# Fitting a minibinder to an AAA domain-containing protein

This site on an AAA domain-containing protein poses a mixed chemical problem. Its helices and strands present aliphatic, methionine and aromatic side chains, while the nearby loops carry charges and amides. A binder has to cover the greasy surface without leaving polar groups buried and unpaired.

Target sequence: MASIVREVVEMNPYKMVIAVANQKGGCAKTTTAVNLAAALSKGSKKQNLPPAKVLLIDLDPQGNCATSFGVEKKKVKRTAYDLLTNDTGEELPLMEEYLISPQTLTDSMQDAWSMRNGGKAAPDNLKVDNLWLLPSDIHLSGAEIELSHKIGRETRLREALAPIIDNFDYIIIDTPPSLGLLSINAMCAANWVMGSSSGRVLCPRRF

Starting 75-residue minibinder: MVDLKAKLKGRKLIVKIEEISGVSLEDAKFIALFQVLKQIKAGRFKIEMEGKTVTITLSEKKVKEVKERKLPFLE

All structures and binding effects here are computed rather than measured, so they may be mistaken. Residues belong to the binder unless marked as the target's.

## Trial 1: Phe34→Leu, Glu48→Asp

Phe34, in the first helix, rests against target Met16, Ile18, Leu36, Trp192 and Met194. Glu48, in the third strand, touches target Val5. Introducing these mutations is predicted to lower binding. The variant cannot be placed reliably, though leucine may underfill the space around the ring.

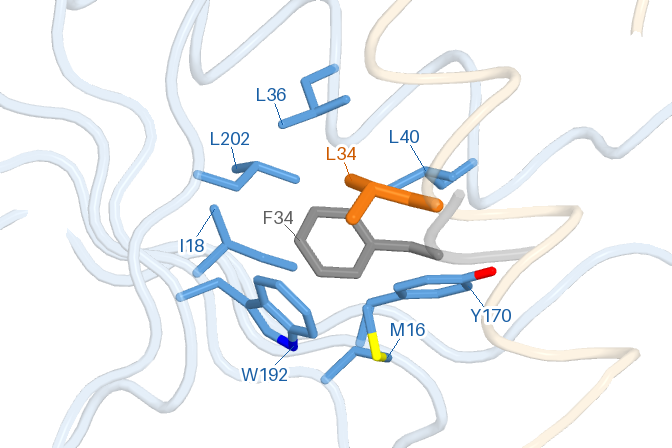
Phe34→Leu near target Met16, Ile18 and Trp192, with the old side chain gray, the new one orange and target residues blue. Only one of the repeated predictions is pictured each time, with dashes for its possible hydrogen bonds; the discussion ignores those that don't recur across predictions.

## Trial 2: Leu4→Ser, Gly43→Val, Arg44→Leu

First-strand Leu4 makes a backbone hydrogen bond to target Gln47, loop residue Gly43 has no regular partner, and third-strand Arg44 pairs with target Glu7. Placed in the starting design, these mutations shift predicted binding unfavorably. The bound arrangement is uncertain, so losing the salt bridge is only one possible cause.

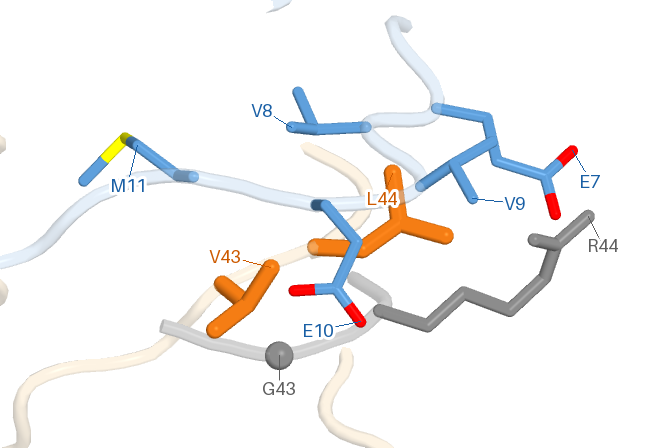
Arg44→Leu and Gly43→Val, laid onto the earlier pose near target Glu7 and Val8.

## Trial 3: Lys38→Tyr, Phe45→Leu

Helical Lys38 forms a salt bridge with target Asp169 and touches target Tyr170. Third-strand Phe45 contacts target Val8 and Trp192. In a word, the prediction is better, and this becomes the current lead. Tyr38 hydrogen-bonds to target Asp169 and adds target Tyr14, while Leu45 disengages. The added ring contact may outweigh that loss, but neither mutation is isolated.

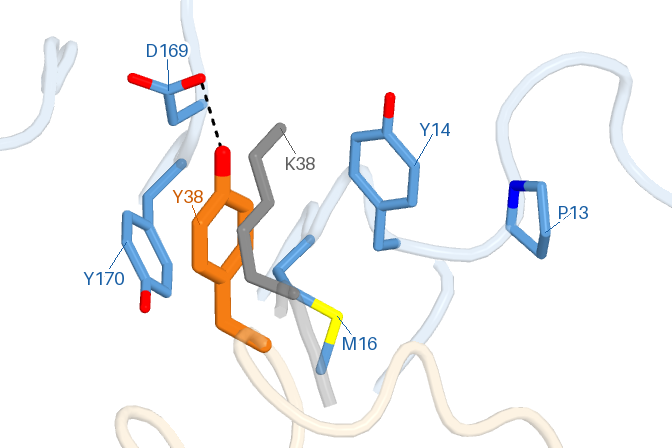
Lys38→Tyr with target Tyr14, Asp169 and Tyr170.

## Trial 4: Tyr38→Asn, Pro72→Phe

Tyr38 contacts target Tyr14, Asp169 and Tyr170, and loop residue Pro72 meets target Asn48 and Leu49. Introducing the pair is expected to leave binding about the same, so the lead stays. Asn38 hydrogen-bonds to target Tyr170 and Phe72 also reaches target Pro50, perhaps offsetting the lost tyrosine contacts.

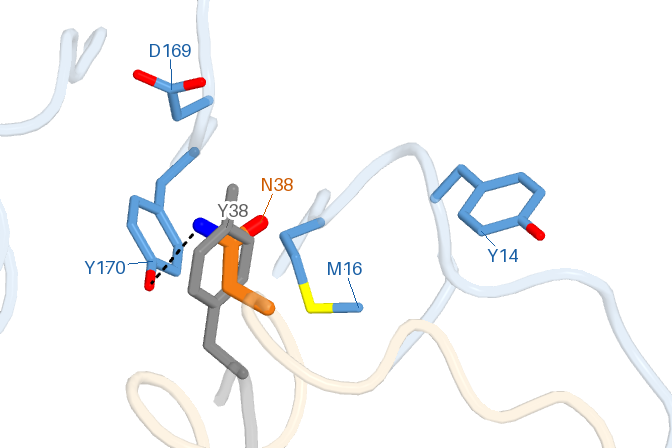
Tyr38→Asn with target Met16, Asp169 and Tyr170.

## Trial 5: Glu19→Val, Phe30→Val, Ile47→Val

Second-strand Glu19 pairs with target Lys46, helical Phe30 lies on target Met194, and third-strand Ile47 touches target Trp192. In the current lead, these mutations shift predicted binding sharply downward. Val30 reaches target Leu36 and Met194, but the other valines find no stable partners. Losing a salt bridge and hydrophobic bulk together is probably costly.

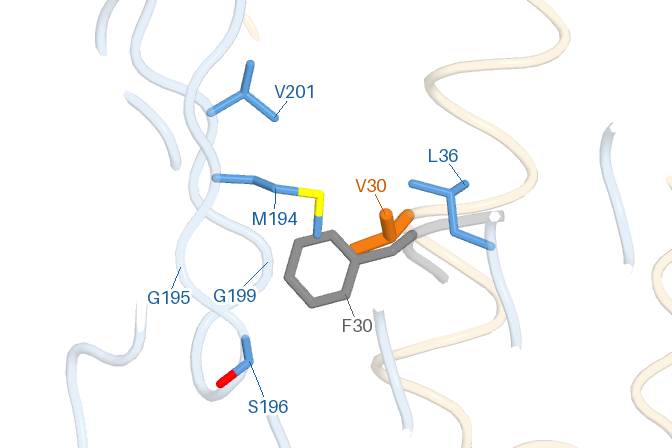
Phe30→Val with target Leu36 and Met194.

## Trial 6: Val2→His, Phe34→Val, Pro72→Val

First-strand Val2 grazes target Gln47, Phe34 occupies the hydrophobic cluster, and Pro72 meets target Asn48 and Leu49. My summary of the prediction is much worse. No dependable complex emerges. Both smaller replacements for Phe34 accompany losses, suggesting that its ring matters, although neither is tested alone.

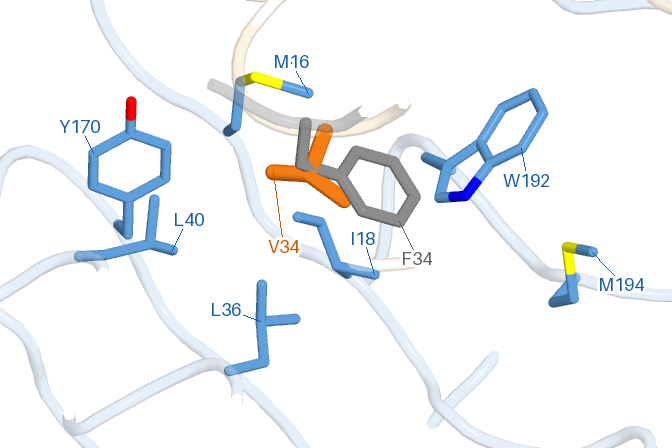
Phe34→Val with target Ile18, Leu36 and Trp192.

## Trial 7: Phe30→Gln

Phe30 rests on target Met194. Introducing glutamine is predicted to weaken binding. Gln30 still reaches that methionine, but an amide is probably a poorer partner for a thioether than an aromatic face, and it costs more to strip of water.

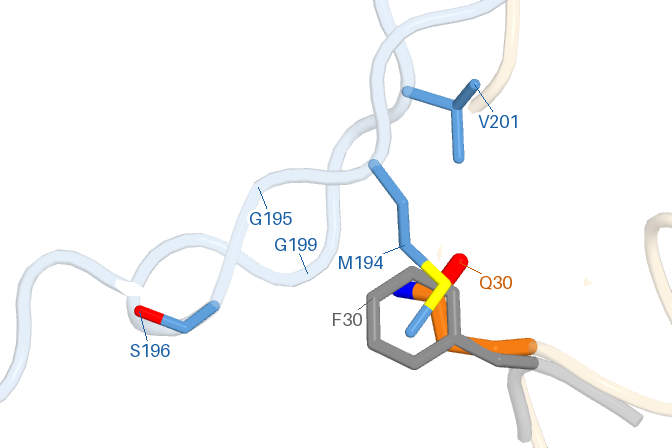
Phe30→Gln with target Met194 and Val201.

## Trial 8: Gln39→Met, Ile47→Met

Helical Gln39 touches target Leu49, and Ile47 touches target Trp192. The two methionines leave computed binding roughly where it was and are not kept. Both contacts persist, and Met47 adds target Val201. Ordering these flexible side chains may cost as much as their packing returns.

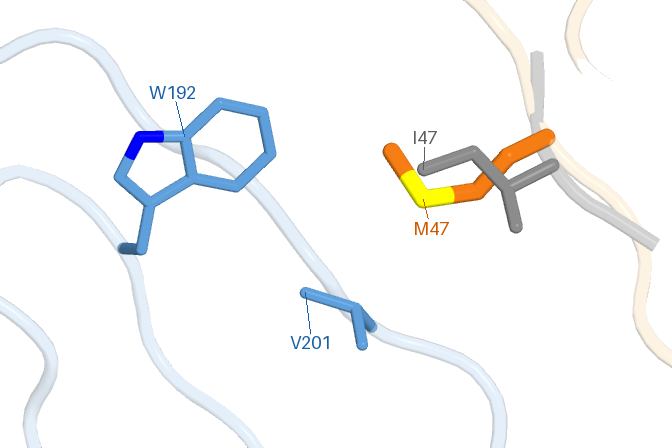
Ile47→Met with target Trp192 and Val201.

## Trial 9: Leu4→Trp

Leu4 engages target Gln47 through a backbone hydrogen bond. The one-word prediction for tryptophan is better, and it joins the current lead. Trp4 keeps the bond and lies against target Gln47 and Leu49. The broad indole likely covers loop surface that leucine leaves open.

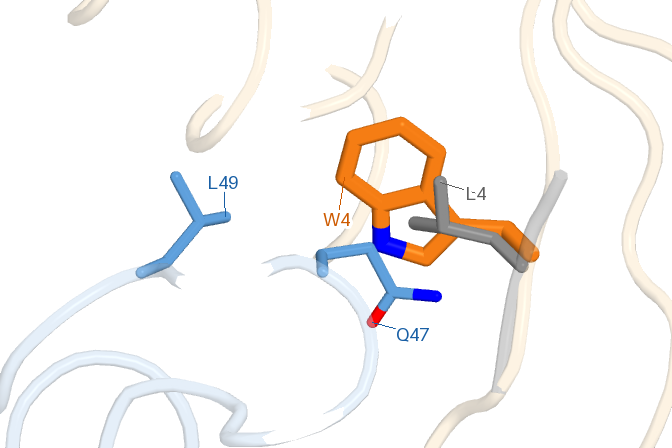
Leu4→Trp with target Gln47 and Leu49.

## Trial 10: Ile31→Leu, Gln35→Val, Lys70→Tyr

In the first helix, Ile31 contacts target Leu36 and Ala39, and Gln35 contacts target Leu40 and Leu49. Loop residue Lys70 has no consistent partner. Introducing all three mutations is predicted to lower binding greatly. Leu31 gains target Leu40 as Val35 loses it, and the binder shifts, shedding contacts at Val23, Gln39 and Pro72. Altered branching may seat the helix less well.

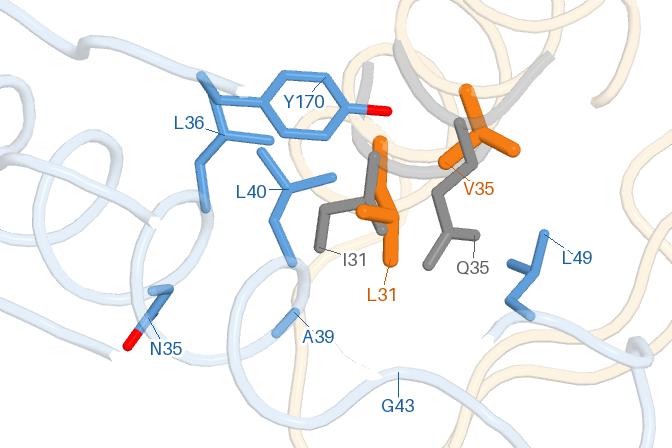
Ile31→Leu and Gln35→Val with target Leu36, Leu40 and Leu49.

## Trial 11: Leu33→Phe, Ala42→Arg

Helical Leu33 touches target Val201, while loop residue Ala42 brushes target Tyr14 and Trp192. Placed in the current lead, the mutations leave predicted binding about level and are dropped. Phe33 meets target Trp192, and Arg42 forms a salt bridge with target Glu10. Competition from water may limit that pair's value.

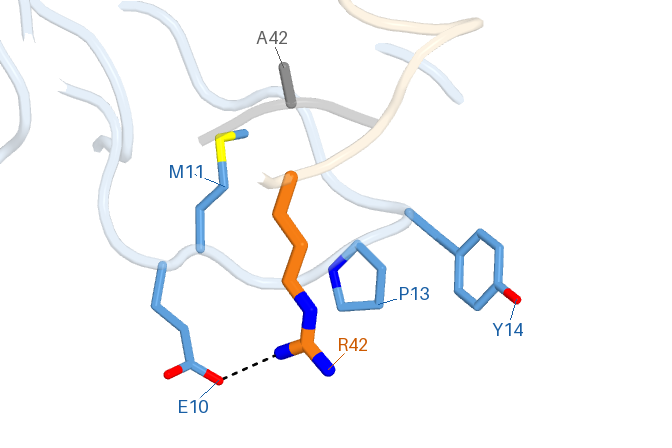
Ala42→Arg with target Glu10 and Met11.

## Trial 12: Glu26→Leu

Glu26, in the first helix, only skims target Gly199. I'd sum up the computed effect as neutral, and the lead is unchanged. Leu26 settles against target Ser197 and Gly199, but Leu33 and Phe34 lose target Val201, possibly an even trade.

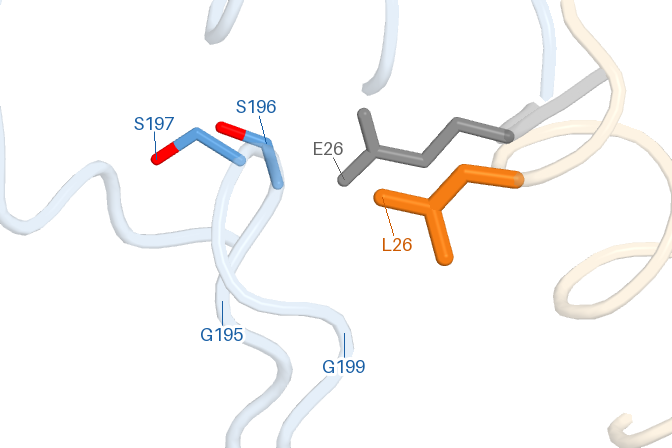
Glu26→Leu with target Ser197 and Gly199.

## Trial 13: Asp27→Thr, Tyr38→Pro, Ala42→Gly

Helical Asp27 hydrogen-bonds to target Thr32, Tyr38 contacts target Met16, Asp169 and Tyr170, and Ala42 makes only glancing contacts. Introducing this set is predicted to raise binding, and all three carry forward. Pro38 retains target Met16 and Tyr170, while Thr27 and Gly42 hardly engage. Elsewhere, Arg44 regains its salt bridge to target Glu7. The mutated residues' contacts don't explain the gain; proline and glycine may reshape the helix end and following turn.

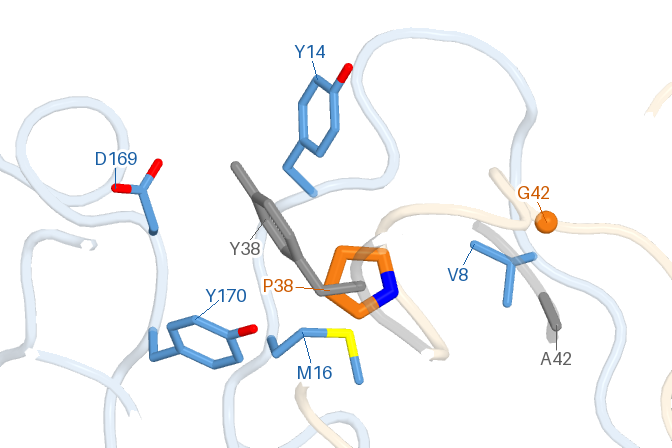
Tyr38→Pro and Ala42→Gly with target Val8, Met16 and Tyr170.

## Trial 14: Asp3→Glu, Phe30→Ile, Ile47→Lys

First-strand Asp3 bonds to target Lys46 and Gln47, and Phe30 spans target Met194 and Gly199 through Val201. Ile47 touches target Trp192 and pairs backbones with target Ile4. In the current lead, these mutations shift modelled binding very unfavorably. Glu3 loses target Gln47, Ile30 trades the loop for target Leu36, and Lys47 touches only target Val201. Any of these losses could contribute.

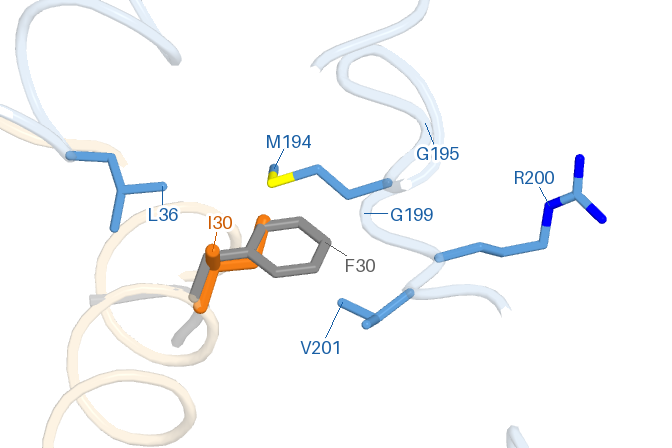
Phe30→Ile with target Leu36, Met194 and Val201.

## Trial 15: Phe30→Tyr, Gln39→Glu, Gly42→Ala

Phe30 covers target Met194 and the adjoining loop, Gln39 touches target Leu49, and Gly42 grazes target Val8 and Pro13. In a word, predicted binding is worse. Tyr30 exchanges loop packing for a hydrogen bond to the backbone of target Arg200, Glu39 keeps its partner, and Ala42 meets target Pro13. The extra hydroxyl, or a charge beside leucine, may be responsible.

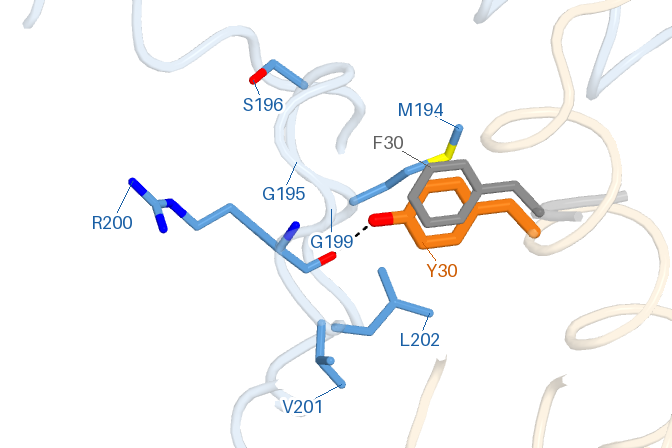
Phe30→Tyr with target Met194 and Arg200.

## Trial 16: Asp3→Glu, Trp4→Gln, Glu26→Leu

Asp3 and Trp4 hold target Lys46, Gln47 and Leu49, while Glu26 now hydrogen-bonds to the backbone of target Gly199. Introducing these mutations is expected to reduce binding substantially. Glu3 lacks the salt bridge, Gln4 keeps only the backbone bond, and Leu26 packs without hydrogen bonding. Since Glu26→Leu is neutral in an earlier lead, I suspect the first-strand changes.

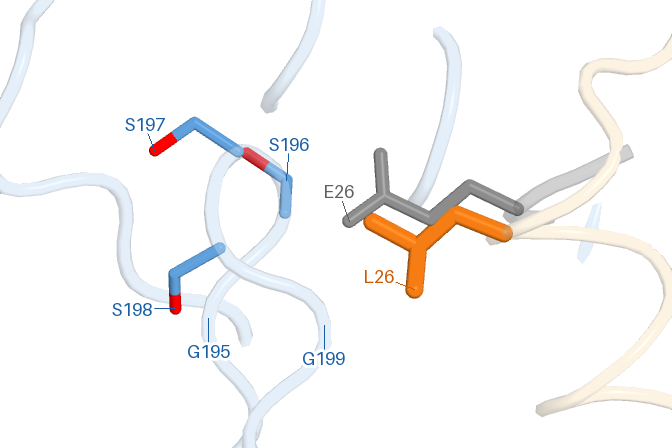
Glu26→Leu with target Ser196, Ser197 and Gly199.

## What this target wants

The best design comes from trial 13 and is predicted to bind far better than the start. It carries Leu4→Trp, Asp27→Thr, Lys38→Pro, Ala42→Gly and Phe45→Leu.

Final sequence: MVDWKAKLKGRKLIVKIEEISGVSLETAKFIALFQVLPQIKGGRLKIEMEGKTVTITLSEKKVKEVKERKLPFLE

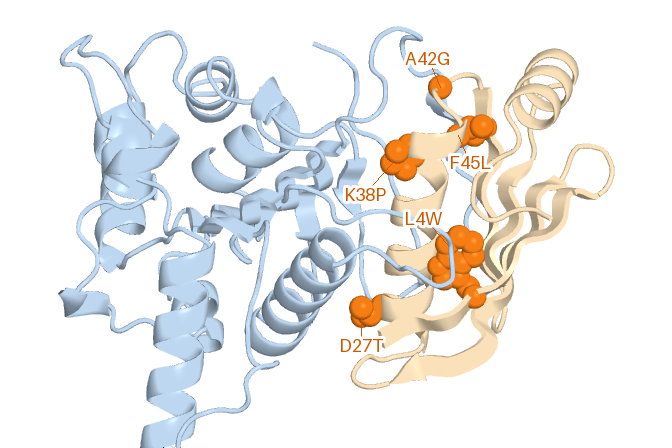
The final complex, with the target pale blue, the binder pale orange and side chains that differ from the start as orange spheres.

The predictions favor a helix with two phenylalanines: Phe34 among target Met16, Ile18, Leu36, Leu40 and Trp192, and Phe30 over target Met194 and the following loop. Ile31 and Gln35 complete that face. Pro38 and Gly42 are favored together with Thr27, though their separate contributions are unknown.

At the edges, the models favor a broad aromatic at position 4, the only gain isolated by a single mutation. They also retain Asp3 beside target Lys46, Arg44 beside target Glu7, and a sizeable hydrophobic residue at 47 against target Trp192.

The predictions argue against smaller or more polar residues at 30. Less directly, since these mutations come in groups, they disfavor shrinking 34, changing the branching at 31 and 35, lengthening Asp3, and shortening or charging 47. Extra peripheral contacts at 26, 42 or 72 bring no evident predicted gain.